# Reading the interface between a minibinder and ribosomal protein uS3c

The target is uS3c, a protein of the small ribosomal subunit in eukaryotic plastids.

Target sequence: MGQKIHPLGLRLGITQKHRSVWFSKFDNYPRLILEDKNIRSYIFKKYSKAHIIDVLIKRYRTTQNLETKEPIDLVEVSINTALPSKILNRKNTKESLAELKSILENICYSERLNKNLPKVEIILNVFKVEDIYSEASVLADYLIQQLEERIPFRSALKKTLNRTRFTKLKGIKIQISGRLNGAEIARTEWVRKGRVPLQTLRADIDYSYKTAKTIYGILGIKVWLFKGEKT

The 78-residue minibinder starts as: GPSDGRELYMSYPSNPELIVRMFEARFAQEFPDDPRAIREFKRQARQVLAEARRAGNYDELYRRVSEIYDRYEERRNQ

Modelled complex:
């Protein structure tokens, strides 16, 4: 029984499709891409301390305002965060969201007014994510960000592991390959915390492989997360 | 959400009928060949809206309609 089990997390990873889902036949895709970018930029900048994982934007077919019968574009903006209290004022939660909604609608407004396009009506959702660093792809992205900011790889690994201390993970393995810290010769380094039973068929292993682009070349990053046994 | 393991913390329903219309549009787009399911979903979503309107409280509207939607999506993916 010496067979290795391939990582189970290769099927889903990373696409712009997970961040924006469009249910419309729009002729103006470049404008919609710009609007999505501006919405995300504002949210990440304003709530930089909320540890936002992503902002999901869904767009729907043009519909009508129920009172005025004017056409509107309905846009659902979902903020996935570990710290929703950093986005919402607990005394005035609805007022905080109303202010954010108004600002996001104004971001879209000037271009739409000049072209006689429907106004945007935004529906806001704030979701709490319980295990912010229990997804292999999230941990890989966090590690990549640090490596691309030129943090020494050993320090970056330690910081990444520390972010998992509140998770329910039973084991973690992280592997980095390439010119570590800009070294002339490529090498592979790894760390493990807990158990990562790659040869157990019932093990729930979340796997991700991603690359970091450094000035010295590409680093390969592999993350295995053991979440427990499947029943 | 129920299908993705996220907990809805808050949804801002500036116009609660627009929330229901959003889910109806999404449902029609994802289930275009099942007119019976479209009618049934619309009936159920509208009933949730009517209950919320009668109670004068829309804080649970998004979550309740989303749960109905997720049951249909789970059934389709089986």
């Amino acid at each position: 029984m010496g067979q290795k089990i391939h990582p189970l997390g290769l099927r889903l990873g990373i696409t712009q499709k997970h961040r924006s889902v469009w249910f419309s036949k729009f002729d103006n895709y470049p404008r919609l891409i710009l609007e999505d970018k501006n919405i995300r930029s504002y949210i990440f900048k304003k709530y930089s301390k909320a540890h936002i994982i992503d902002v999901l934007i869904k767009r729907y077919r043009t519909t009508q305002n129920l009172e005025t019968k004017e056409p509107i574009d309905l846009v659902e903006v979902s903020i996935n965060t570990a710290l929703p209290s950093k986005i919402l004022n607990r005394k005035n939660t609805k007022e905080s969201l109303a202010e954010l909604k108004s600002i996001l609608e104004n971001i879209c407004y000037s271009e739409r007014l000049n072209k006689n396009l429907p106004k945007v009506e935004i529906i806001l959702n704030v979701f709490k994510v319980e295990d912010i660093y229990s997804e292999a792809s999230v941990l890989a992205d966090y590690l990549i960000q640090q490596l691309e900011e030129r943090i020494p790889f050993r320090s970056a690994l330690k910081k990444t592991l520390n972010r998992t201390r509140f998770t329910k993970l039973k084991g973690i393995k992280i592997q980095i390959s390439g010119r570590l810290n800009g070294a002339e010769i490529a090498r592979t380094e790894w760390v493990r915390k807990g158990r990562v039973p790659l040869q157990t068929l019932r093990a729930d292993i979340d796997y991700s492989y991603k690359t970091a682009k450094t000035i010295y070349g590409i680093l390969g990053i592999k993350v295995w997360l053991f979440k427990g046994e499947k029943t | 959400g129920p299908s993705d393991g996220r907990e809805l913390y808050m949804s801002y329903p500036s116009n609660p009928e627009l929330i229901v219309r959003m889910f109806e549009a999404r449902f029609a787009q994802e289930f275009p060949d099942d007119p019976r399911a479209i009618r049934e979903f619309k009936r159920q979503a509208r009933q949730v809206l009517a209950e919320a309107r009668r109670a004068g409280n829309y804080d649970e509207l998004y979550r309740r309609v989303s749960e109905i939607y997720d049951r249909y999506e789970e059934r389709r993916n089986q």

The site centres on the target's strand from E121 to V129, whose backbone pairs with the binder's first strand. Target helices nearby supply P84, K94 and L97, while the binder's first helix lies over target Y60, L74 and E76.

Every structure here is a model, and every statement about binding is a prediction drawn from a computed interface score, with nothing measured. All mutations are in the binder, and each mutant is compared with its parent, the best design so far.

## 1. Y12W

Y12W makes the modelled interaction much weaker. The parent's tyrosine, on the binder strand, rests against target K94, whereas the mutant cannot be placed reliably. The larger indole may not fit here.

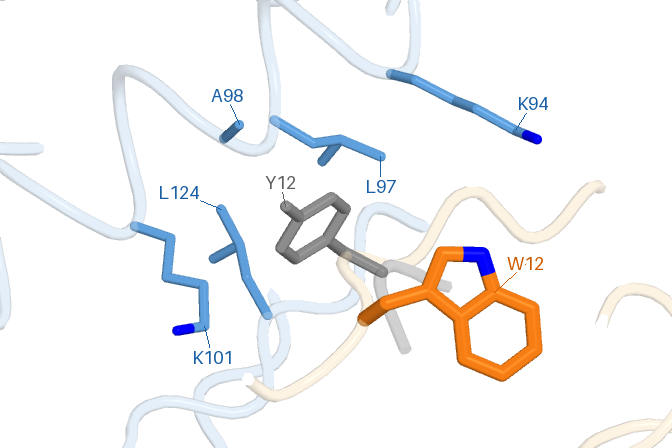
Y12W is shown near target K94, L97 and K101, with the old side chain gray, the new one orange and target residues blue. Throughout, dashed lines are the polar contacts of just the one model drawn; the text follows the consensus of the predictions, so the two can differ.

## 2. S11V, L18M, R21T

Together, S11V, L18M and R21T are expected to reduce affinity. In the parent, S11 grazes target L124, while on the first helix L18 meets target I72, L74 and E121, and R21 meets target L66. Disturbed helix packing is plausible, but the mutant's pose is uncertain and the effects cannot be separated.

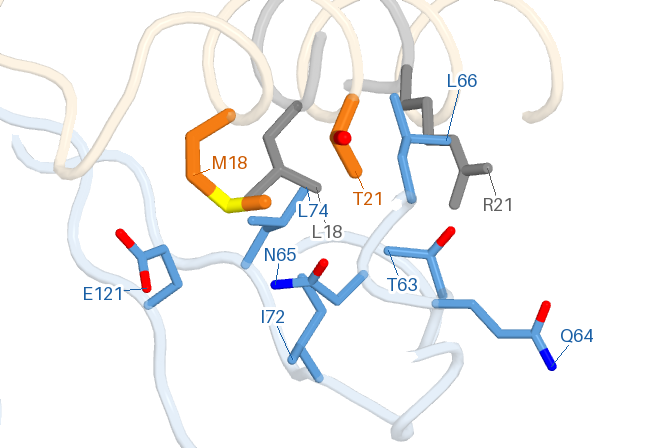
L18M and R21T appear with target L66, I72, L74 and E121.

## 3. M22Q

M22Q is inferior by the score. Methionine reaches from the first helix to target Y60, L74 and E76. No dependable pose emerges with glutamine, whose polar amide may be costly to bury against this partly hydrophobic patch.

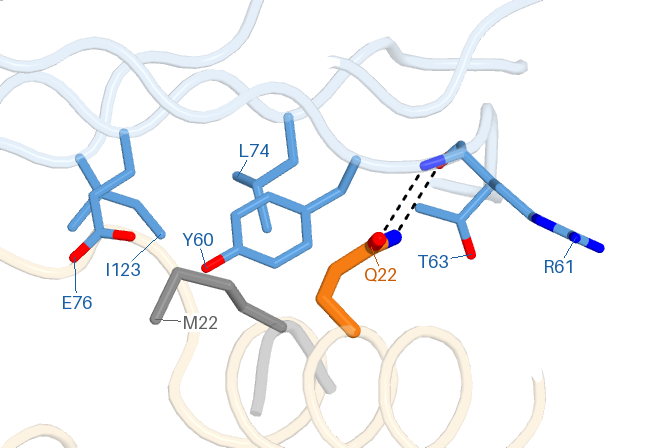
M22Q is shown among target Y60, L74 and E76.

## 4. E7Q, R26L

With E7Q and R26L, the modelled interaction gets far weaker. The parent's E7 pairs with target K128 through the backbone, which glutamine could also do. R26, on the first helix, hydrogen-bonds to target Y60 and forms a salt bridge with target E76. Leucine can do neither, making it the likelier cause, although the mutant's placement is unresolved.

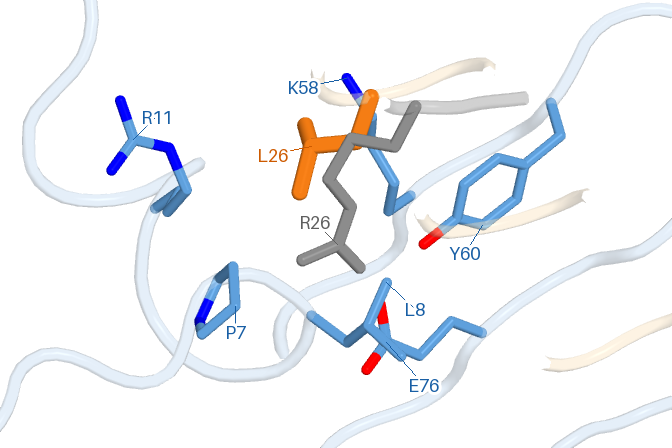
R26L appears with target K58, Y60 and E76.

## 5. E7R

E7R is expected to reduce affinity. The parent's glutamate lies near target E130, so reversing its charge might seem to relieve repulsion. The old contacts do not explain the decline, and no trustworthy new ones are available.

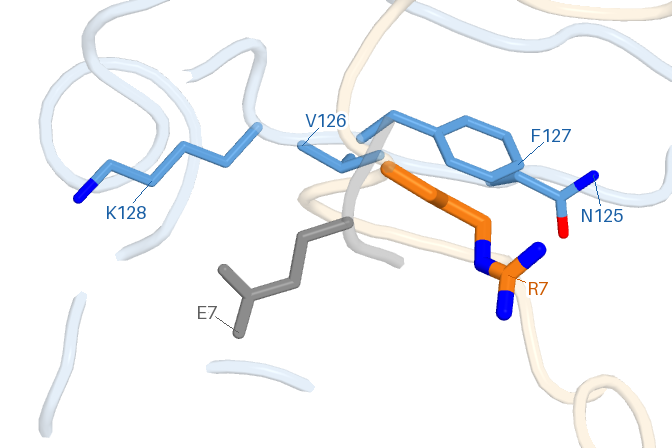
E7R is overlaid on the parent's pose beside target F127 and K128.

## 6. L8W, R26L, E30F

The combination of L8W, R26L and E30F is inferior by the score. In the parent, L8 lies against target N125 and F127, and E30 only brushes target F23. The mutant has no convincing pose; crowding at position 8 or loss of the R26 salt bridge could contribute.

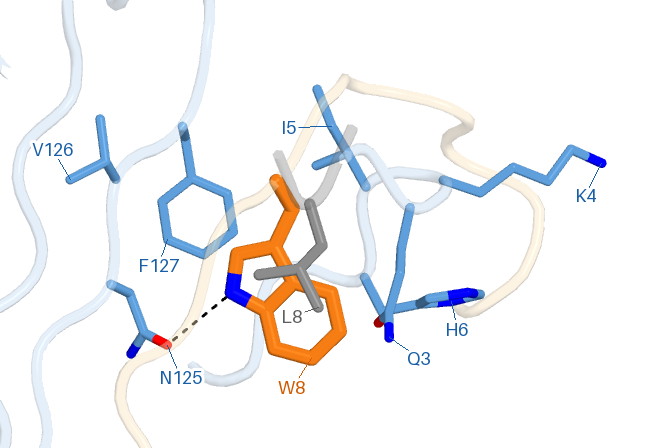
L8W is shown with target N125, V126 and F127.

## 7. S11N

S11N leaves the modelled interaction about the same. Where serine only skims target L124, asparagine hydrogen-bonds to that residue's backbone and to target N125. However, binder Y12 and Q29 lose their packing against target K94 and F23, respectively, perhaps cancelling the benefit. The mutation is not kept.

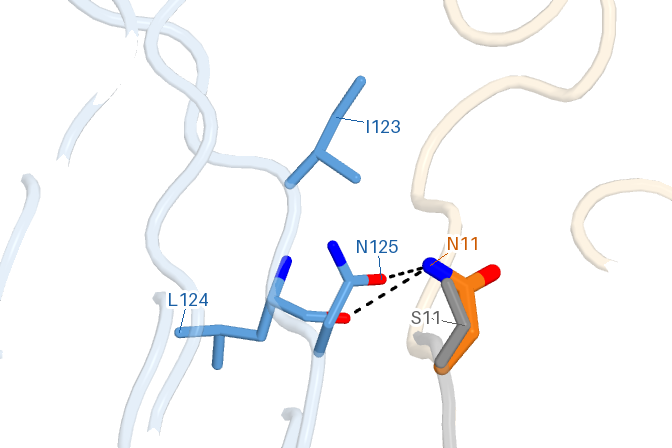
S11N appears beside target I123, L124 and N125.

## 8. R26M

R26M is expected to reduce affinity sharply. Methionine is long enough to mimic arginine's packing and removes a positive charge near target K58, yet the mutant cannot be positioned with confidence. This single change suggests that arginine's polar bonds to target Y60 and E76 outweigh that repulsion.

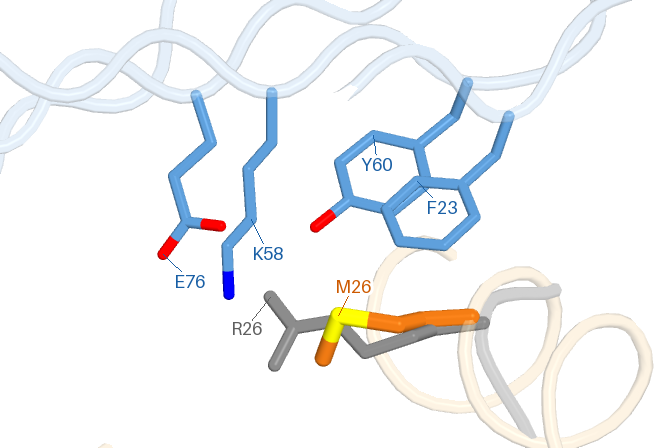
R26M is overlaid on the parent's pose with target K58, Y60 and E76.

## 9. E7L, L8Y, D59A

The modelled interaction gets weaker with E7L, L8Y and D59A. The strand mutations alter residues lying along target F127 and K128, while D59A removes a loop's salt bridge to target K94. With the new pose uncertain, any of them could be responsible.

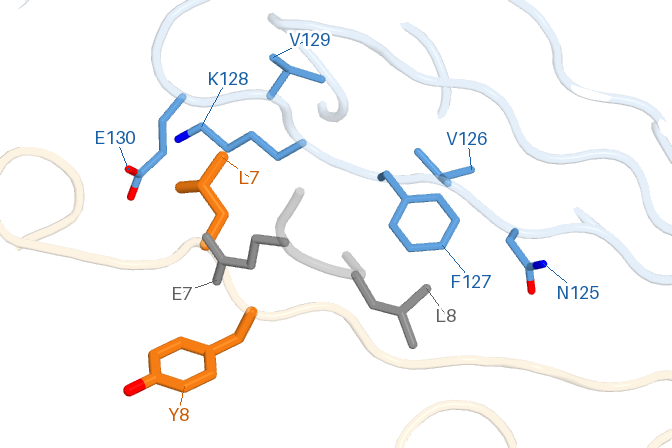
L8Y and E7L are overlaid on the parent's pose along target N125 to E130.

## 10. L8V

By the score, L8V is far inferior. Valine generally suits strands, but it is shorter than leucine and may fail to reach target N125 and F127. No reliable pose is available to check that inference.

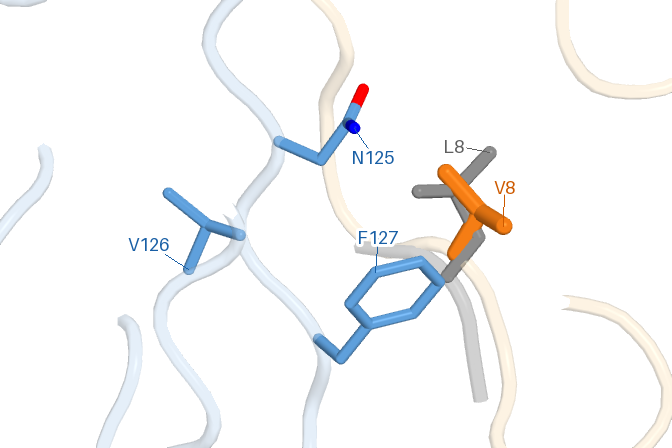
L8V is shown beside target N125, V126 and F127.

## 11. R6L, Q29Y, E30Y

Predicted affinity is essentially unchanged by R6L, Q29Y and E30Y. Both helix tyrosines lean on target F23, which Q29 already contacted and E30 scarcely reached. On the strand, leucine gives up arginine's hydrogen bond to target N80 and packing against target F127, merely grazing target K128. Gains and losses may balance, and the starting design remains the parent.

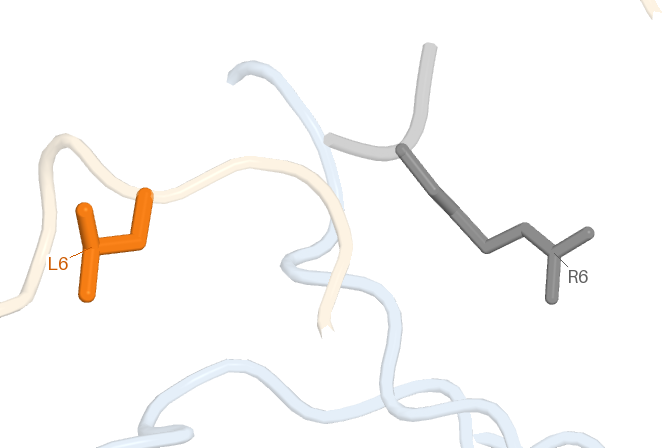
R6L is shown with the old binder laid onto the new pose and no target residue close enough to draw.

## 12. E7M, I19N, R21M

E7M, I19N and R21M together weaken the modelled interaction. The parent's E7 pairs with target K128, I19 lightly touches target I123, and R21 rests on target L66. A polar residue at position 19 might unsettle the helix, but the mutant's uncertain placement leaves the cause open.

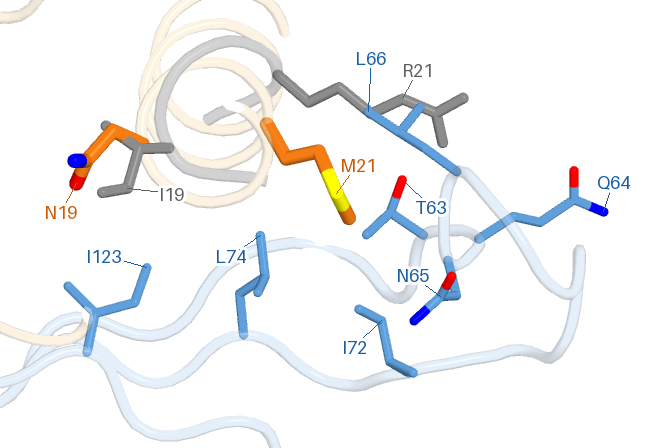
R21M and I19N appear with target T63, L66 and I123.

## 13. Y9I, M22A

Y9I with M22A is expected to enhance affinity greatly, and this mutant becomes the parent. Isoleucine keeps tyrosine's contacts with target P84 and L88 and its backbone bond to target V126, while other packing shifts from target V126 to K128. Alanine retains target Y60 but no longer reaches target L74 or E76.

Elsewhere, binder E7 moves clear of the like charge on target E130, and binder Y12 loses target K94. A compact, β-branched residue may suit the paired strand, though neither mutation is tested alone.

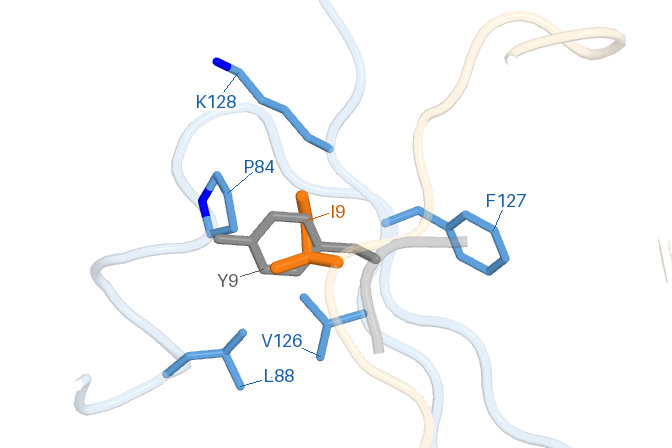
Y9I is shown with target P84, L88, V126 and K128.

## 14. L8G, M10F

Against the new parent, L8G with M10F is far inferior by the score. Glycine removes the side chain that covers target F127 and can loosen a strand. Phenylalanine puts a rigid ring where flexible methionine fits against target T93 and L97. Either might explain why no credible pose emerges.

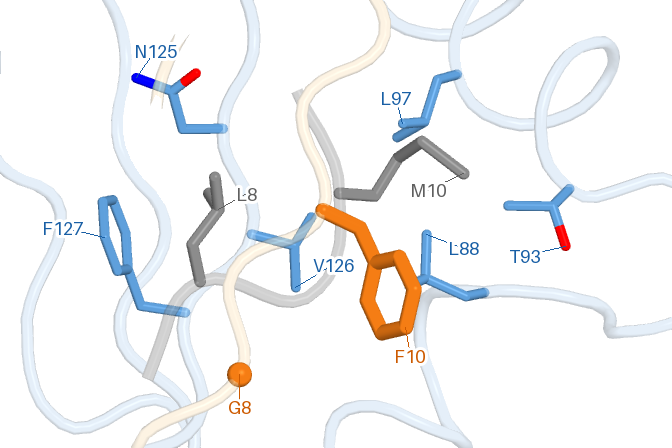
M10F and L8G are overlaid on the parent's pose near target T93, L97 and F127.

## 15. S11Q, S14Q, L18K

S11Q, S14Q and L18K make the modelled interaction much weaker. In this parent, S11 and S14 hydrogen-bond to target N125 and E121, respectively. Longer glutamines may overshoot those partners, and lysine would bring charge beside hydrophobic target I72 and L74, despite nearby target E121. The mutant's own contacts are unresolved.

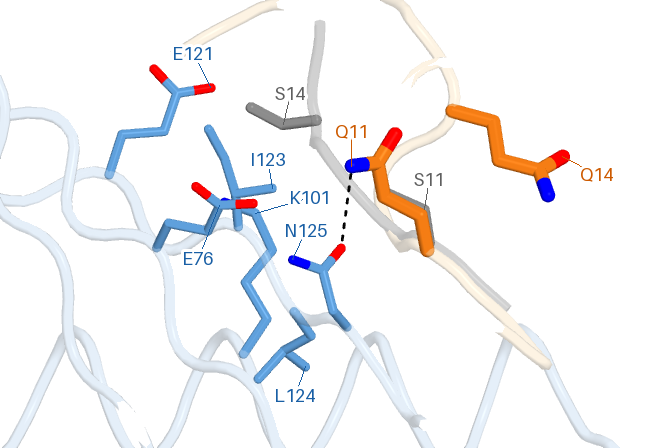
S11Q and S14Q appear with target K101, E121 and N125.

## 16. L18F, R21T, A22M

The mutant carrying L18F, R21T and A22M is superior by the score and becomes the parent. Phenylalanine offers a broader surface to leucine's partners, target I72, L74 and E121. The restored methionine reaches target E76 and I123 as well as Y60. Threonine hardly contacts target T63, giving up arginine's hydrogen bonds to target T63 and Q64 and its packing against target L66.

Binder I19 and Y62 also lose packing against target I123 and E76, respectively, while binder S14 gains a backbone hydrogen bond to target E121. Fuller hydrophobic packing may outweigh the losses, but the gain belongs to the combination.

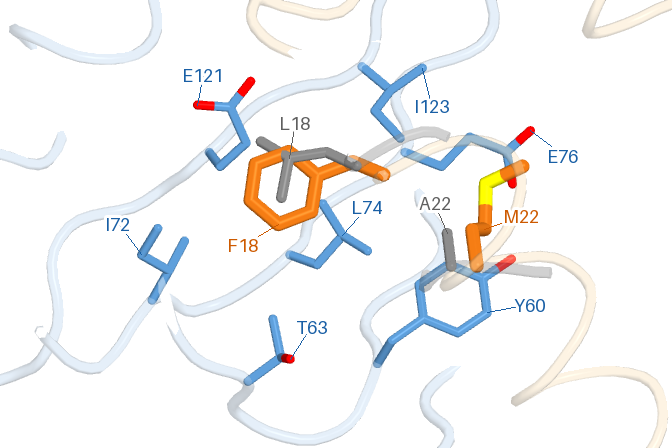
L18F and A22M are shown among target Y60, I72, L74 and I123.

## 17. P13T

With P13T the modelled interaction gets stronger, and the mutation is kept. Proline, in the loop after the binder strand, rests against target I123. Threonine preserves that contact and adds hydrogen bonds to target E121 and the backbone of target I122. Proline cannot donate hydrogen bonds, so this chemistry plausibly explains the gain, even as peripheral contacts with target R163 and F166 disappear.

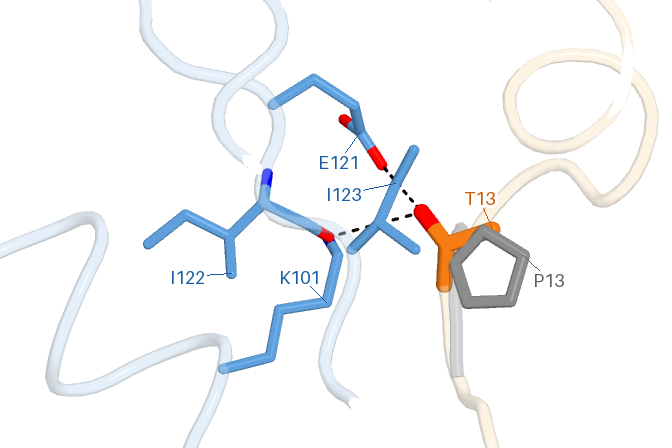
P13T appears beside target E121, I122 and I123.

## The resulting design and what the target favors

Mutant 17 is the best overall, far superior to the start by the score and with a confidently modelled interface. It carries Y9I, P13T, L18F and R21T, with methionine back at position 22.

Final sequence: GPSDGRELIMSYTSNPEFIVTMFEARFAQEFPDDPRAIREFKRQARQVLAEARRAGNYDELYRRVSEIYDRYEERRNQ

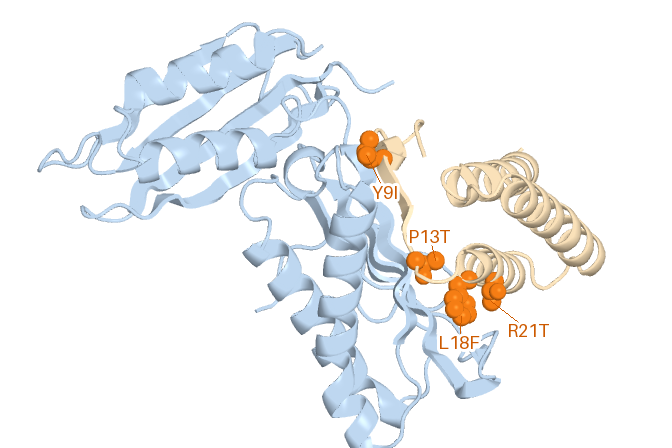
The final complex shows the target in pale blue and the binder in pale orange, with side chains that differ from the start as orange spheres.

The predictions favor a binder strand paired with the backbone of target L124, V126 and K128. Along it they favor leucine at 8, tyrosine at 12 and, on evidence from combined mutations, isoleucine at 9 and methionine at 10. Position 11 accepts serine or asparagine. In the following loop, small hydrogen-bonding residues at 13 and 14 appear to suit target E121.

On the first helix, they favor arginine at 26 for target Y60 and E76, and hydrophobic residues at 18 and 22, with phenylalanine and methionine in the best combination. Binder D59 and Y62 supply further polar contacts, although neither is tested alone.

The clearest changes to avoid, by these predictions, are replacing R26 with a hydrophobic residue, shortening L8, enlarging Y12 to tryptophan, putting glutamine at 22 and reversing the charge of E7.